User: How does a binder grip a site that mixes aromatic and aliphatic side chains with hydroxyls and charges of both signs? The target is a bacterial general stress protein with an FMN-binding split barrel domain, and the binder is a 77-residue minibinder.

Target sequence: MPKTSLAEISKEMAGIEIAILSTHTENGEIANRPMSNNGDVAYDGTSYYFTYEQARTVSDIQRNPKVALGFSSEAGLFSNGIYVAVEGTAELIRDEAAFQQHWTSDLDKWFDNGIDTPGIVLIKVKANRITYWTGREEGEVVI

Starting binder: SEERERKIAEARQLIAKYRRLNAEVLRERGDTEYVRVVQAWIDSLEAELEEIVANGEDGLDEIIRQLYDVKEAFNGR

A model of the two together, with the target as the first chain:
């Protein structure tokens, strides 16, 4: 049966550890990098990533907030495998309340002063359009 | 120059830090695809850095920017 709901796509995305984030560079090119994805959290159309102000991703998004996310998984015992492409808009958040809302203790090893580390930026990516492919069908969800 | 040497030192410090952190992830979560992708990325950036250093080339600012992108790979939770 075709997959037409975000909940059904999210179920097939369970366990995906890596997303590819695509941004626009200052020279008009497309940069890509792997981002950690929490495969234990159901994808609901919004993704959050912590970074530093100095990251290329931050300057790219500041200049142009239109981004893409790619997710993929291989077929396995309990899944058919899926590729998901997201057209999204990124927001750079520097508000301490937002940091507290999304912070987890495993991030303390990546940030020298934990949540109080100078220069923390939270990237929020909202999906506008999600396209998916499985081995037998394809479709989209417009948000 | 003195600025160039500072950038080389910064890049090497970031690489060393990320190798240590990825080793911690390996111990905690095992030899996952995530750990292998991050390791390969660090190795690639280190190889590029050492080539730039050996040849006296430009490109340190871009490598440093990409090294900060490696940190993003650890932080999407």
């Amino acid at each position: 049966m075709p997959k037409t709901s975000l909940a059904e796509i999210s179920k097939e995305m369970a366990g995906i550890e890596i997303a590819i984030l695509s941004t626009h560079t200052e020279n008009g090119e497309i940069a890509n990098r792997p981002m950690s994805n929490n495969g234990d959290v159901a994808y609901d159309g919004t993704s959050y990533y912590f970074t530093y102000e100095q990251a290329r991703t931050v300057s790219d998004i500041q200049r142009n907030p239109k981004v893409a996310l790619g997710f993929s998984s291989e077929a396995g015992l309990f899944s058919n495998g899926i590729y998901v492409a997201v057209e999204g808009t990124a927001e750079l958040i520097r508000d301490e309340a937002a940091f507290q809302q999304h912070w987890t203790s495993d991030l303390d090893k990546w940030f020298d002063n934990g949540i109080d580390t100078p220069g923390i930026v939270l990237i929020k990516v909202k999906a506008n359009r999600i396209t998916y492919w499985t081995g037998r069908e394809e479709g989209e969800v417009v948000i | 120059s003195e600025e160039r040497e500072r950038k080389i030192a910064e890049a090497r410090q970031l690489i060393a830090k990320y190798r240590r952190l990825n080793a911690e992830v390996l111990r905690e979560r095992g030899d996952t695809e995530y750990v292998r992708v991050v390791q390969a990325w660090i190795d690639s950036l280190e190889a590029e850095l050492e080539e730039i250093v050996a040849n006296g080339e430009d490109g340190l600012d871009e490598i440093i920017r990409q090294l900060y992108d490696v940190k993003e790979a650890f932080n999407g939770r």

Expert: It has to cover nonpolar surface while giving partners to the polar groups it takes away from water. Every structure and binding effect here comes from computation, not from experiment.

User: What does W41I, in the binder's second helix, do?

Expert: It is predicted to be neutral. Neither the indole nor the smaller, branched isoleucine gives a reliable placement on the target, so there are no contacts to compare. The starting design remains the incumbent, the best so far, on which the next candidate is built.

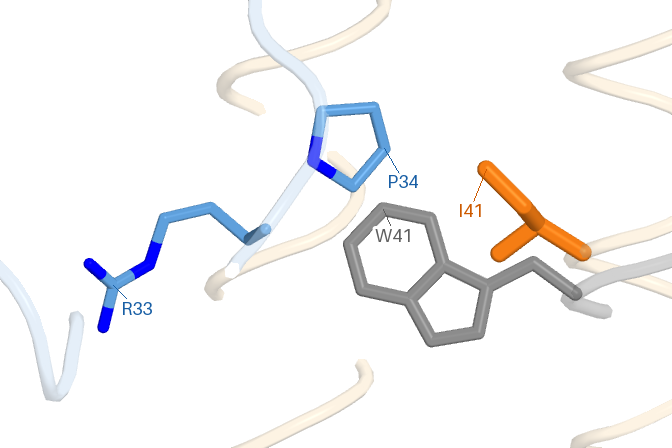
W41I with target Arg33 and Pro34, showing the old side chain in gray, the new one in orange and target residues in blue. Only one of the repeated predictions is pictured each time, with dashes for its possible hydrogen bonds; the discussion ignores those that don't recur across predictions.

User: And G76W, in the binder's tail?

Expert: Predicted binding is about the same. A large ring replaces flexible glycine, yet how the binder docks stays uncertain.

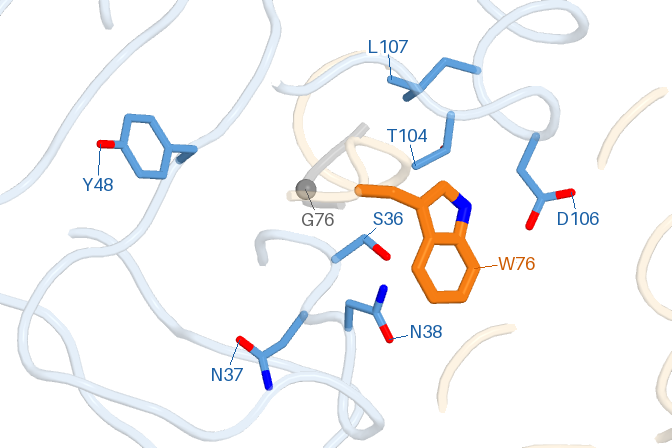
G76W with target Ser36, Asn38, Tyr48 and Leu107.

User: What about F74M, in the same loop?

Expert: This candidate comes out level. Trading a rigid ring for a flexible thioether leaves the binding mode unresolved.

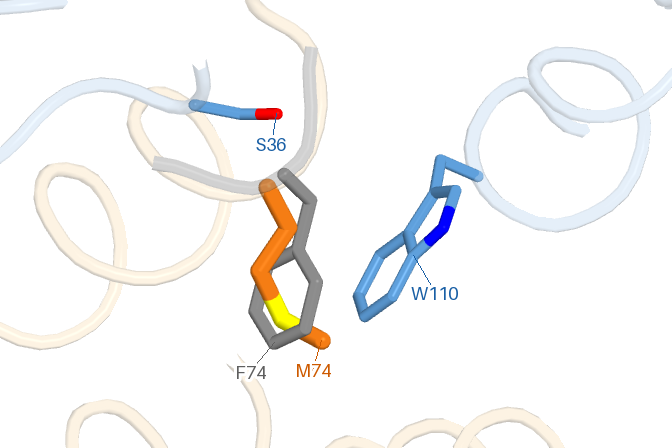
F74M with target Ser36 and Trp110.

User: And F74L?

Expert: It too is predicted to be neutral. The Phe74 design cannot be placed reliably, and leucine finds no consistent partner on the target.

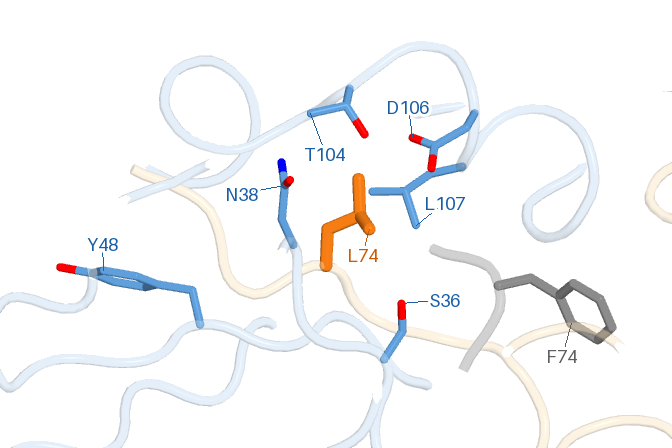
F74L with target Ser36, Tyr48 and Leu107, the old binder overlaid on the new pose.

User: How does W41Y fare?

Expert: It comes out ahead in the prediction and becomes the incumbent. Where tryptophan gives no dependable placement, Tyr41 rests against Arg33 and Pro34 on a target strand. Since isoleucine brings no gain, this patch may prefer a modest ring with a polar tip.

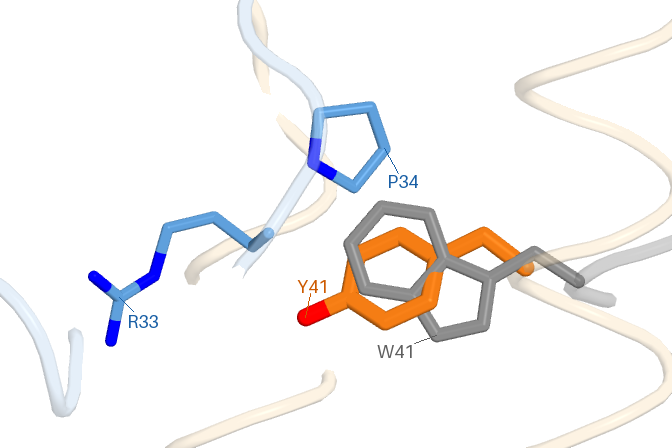
W41Y with target Arg33 and Pro34.

User: What does Q66I do in the third helix?

Expert: The prediction hardly moves, so glutamine stays. Gln66 only grazes target Arg56, whereas isoleucine lies against it. Binder Glu33 meanwhile leaves target Ile18, perhaps offsetting that packing.

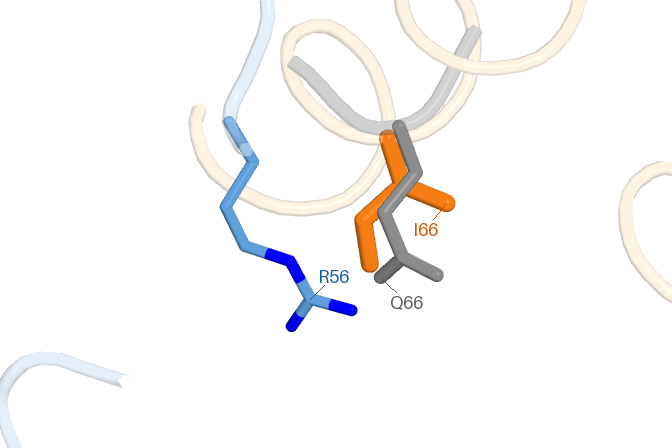
Q66I with target Arg56.

User: And R77H, at the binder's C-terminus?

Expert: It is predicted to be neutral and is not kept. Arg77 leans on target Asp44, while histidine just brushes Ser36 and Asn38. Binder Glu24 also loses its salt bridge to target Lys109, and binder Glu33 its contact with Ile18, at no evident cost.

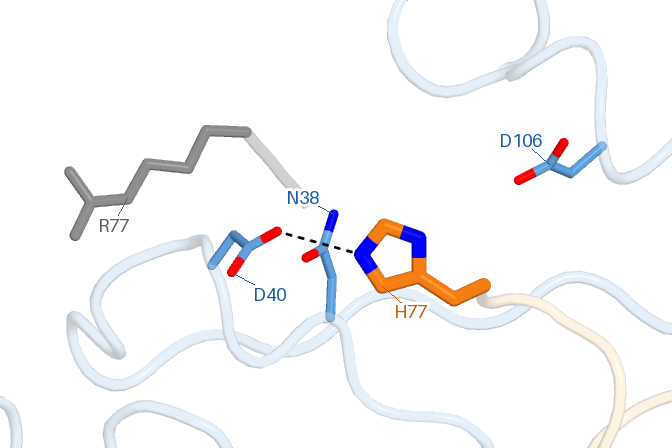
R77H with target Asn38, Asp40 and Asp106, the old binder overlaid on the new pose.

User: What about D69G, in the third helix?

Expert: This candidate is predicted to bind more tightly and takes over as incumbent. Asp69 forms a salt bridge with target Arg33, touches Arg56 and hydrogen-bonds to the Arg56–Thr57 loop. Glycine merely skims target Thr51 and Ala55, and binder Glu72 comes off target Trp110. These losses do not explain the gain. Possibly the aspartate costs more to bury than its bonds repay.

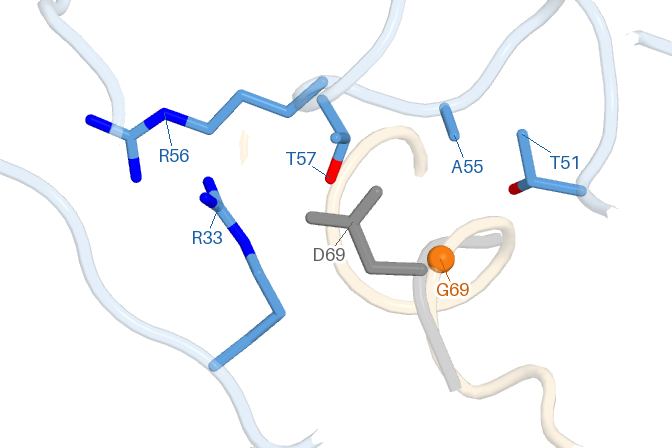
D69G with target Arg33, Thr51, Ala55, Arg56 and Thr57.

User: And Y34K, in the second helix?

Expert: It is predicted to be beneficial and is carried forward. Tyr34 lies against target Glu17, Ile18 and Ser36, its backbone bonding to Glu17. Lysine still contacts Glu17 and Ile18, but adds a salt bridge to Glu17 and a hydrogen bond to Ser36. Binder Glu33 also stops crowding the like charge of Glu17, so better electrostatics is a plausible reason. Elsewhere, binder Ala73 meets target Pro34, and binder Arg77 pairs backbones with target Tyr48.

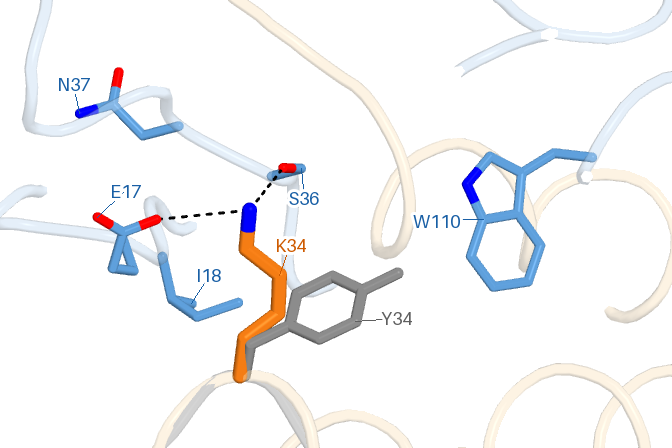
Y34K with target Glu17, Ile18 and Ser36.

User: How does V37W, a helical turn along, compare?

Expert: It comes out far behind in the prediction. Val37 fits against target Ile18 and Pro34, and tryptophan reaches Ile20 as well. However, binder Tyr41 loses target Arg33, and binder Lys71 loses target Trp110. The bulk probably disturbs the wider fit.

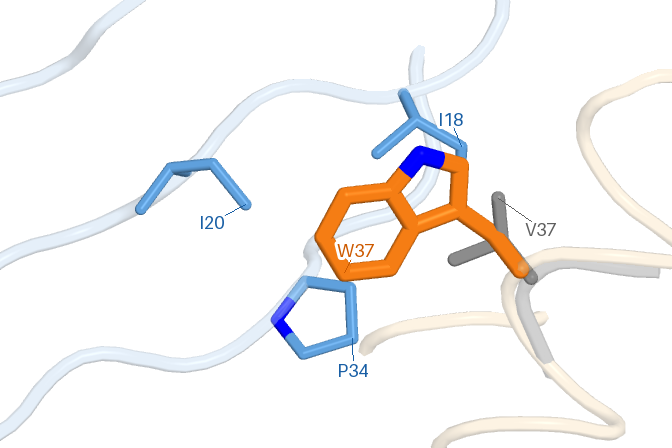
V37W with target Ile18, Ile20 and Pro34.

User: What does A73Q do, at the end of the third helix?

Expert: The candidate is predicted to bind more weakly. Glutamine keeps alanine's contact with target Pro34 and adds a hydrogen bond to its backbone, so the contacts offer no clear explanation. Confining a longer polar side chain may be costly.

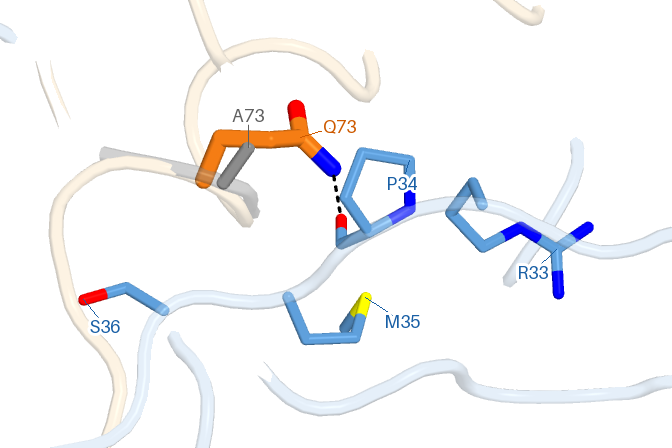
A73Q with target Arg33, Pro34, Met35 and Ser36.

User: And R65Q, earlier in that helix?

Expert: It ties with the incumbent in the prediction, and arginine stays. Both residues lie against target Arg56 and share a backbone-to-backbone hydrogen bond with it, which suggests the charge is dispensable.

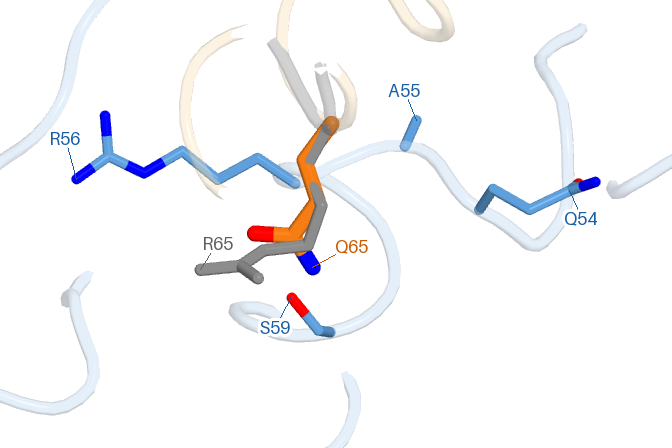
R65Q with target Gln54, Ala55 and Arg56.

User: What about K34L?

Expert: That substitution is predicted to be deleterious. Leucine touches target Ile18 and Ser36, but forfeits lysine's salt bridge to Glu17 and hydrogen bond to Ser36. New backbone bonds from the binder's tail to Ser36 apparently cannot compensate.

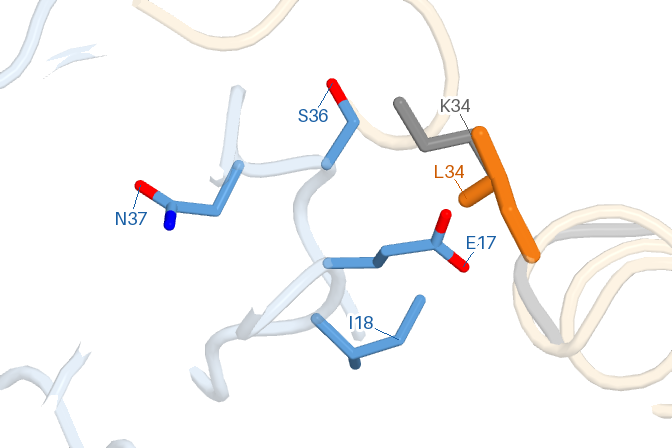
K34L with target Glu17, Ile18 and Ser36.

User: And K34F?

Expert: It also falls behind in the prediction. Phenylalanine covers target Glu17, Ile18 and Ser36 much as tyrosine does, without a salt bridge, while binder Tyr41 and Ala73 lose target Arg33 and Pro34, respectively. Lysine outranks all three alternatives, which points to its charged amine.

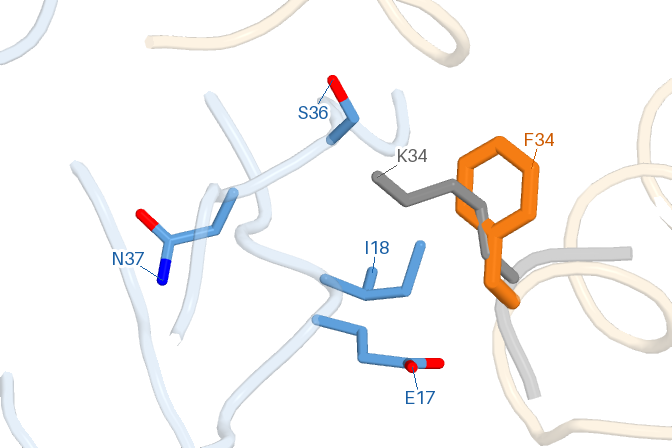
K34F with target Glu17, Ile18 and Ser36.

User: How does V37N fare?

Expert: It is predicted to bind more weakly. Asparagine gives up valine's packing against target Pro34 and scarcely reaches Ile18. Taken with tryptophan, this suggests the position needs something both compact and nonpolar.

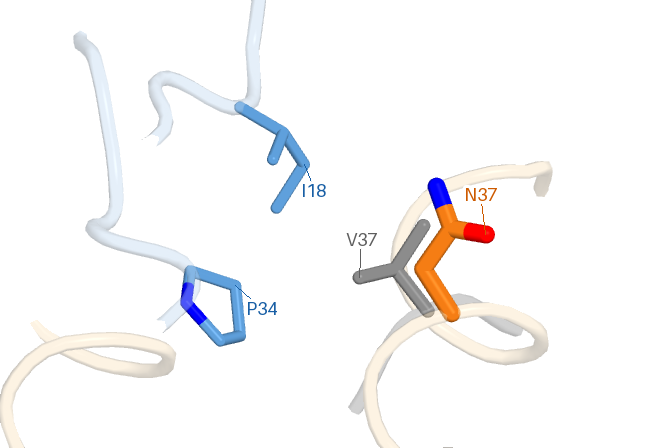
V37N with target Ile18 and Pro34.

User: What does L21F do in the first helix?

Expert: It comes out ahead in the prediction and becomes the incumbent. Both side chains contact target Trp110, but an aromatic ring may match the indole better. Binder Glu24 now meets Trp110 too, binder Asn75 reaches target Tyr49, and binder Lys17 trades a salt bridge with target Asp112 for a hydrogen bond to Tyr52. Binder Ala73 and Arg77 lose their links to Pro34 and Tyr48.

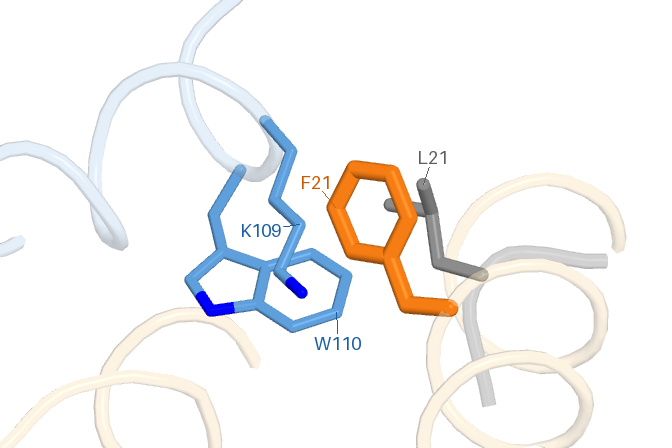
L21F with target Lys109 and Trp110.

User: Which design is best overall?

Expert: The one carrying W41Y, D69G, Y34K and L21F. It comes out far ahead of the start in the prediction, with a confidently modelled interface.

Final binder: SEERERKIAEARQLIAKYRRFNAEVLRERGDTEKVRVVQAYIDSLEAELEEIVANGEDGLDEIIRQLYGVKEAFNGR

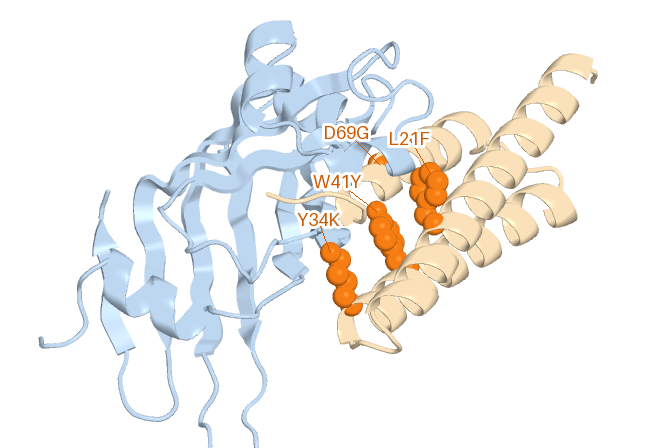
The final complex, with the target pale blue, the binder pale orange and side chains that differ from the start as orange spheres.

User: So what does this target want from a binder?

Expert: The predictions favor phenylalanine at binder position 21 against target Trp110, tyrosine at 41 over Arg33 and Pro34, compact nonpolar valine at 37 beside Pro34, and glycine over aspartate at 69. At 34 they favor lysine, which retains target Ile18 and Ser36 in the final model, although its salt bridge to Glu17 is absent there.

The third helix and tail carry much of the remaining modelled interface. Binder Glu62, Arg65 and Gln66 gather around target Arg56, binder Tyr68 and Lys71 meet target Tyr52, binder Glu72 hydrogen-bonds to target Thr51 and Thr57, and binder Phe74 touches Trp110. Side-chain preferences at these positions are largely untested.

The predictions disfavor great bulk or a polar amide at 37, uncharged hydrophobic residues at 34, and glutamine in place of alanine at 73. They appear to reward matched size and charge more than added contacts.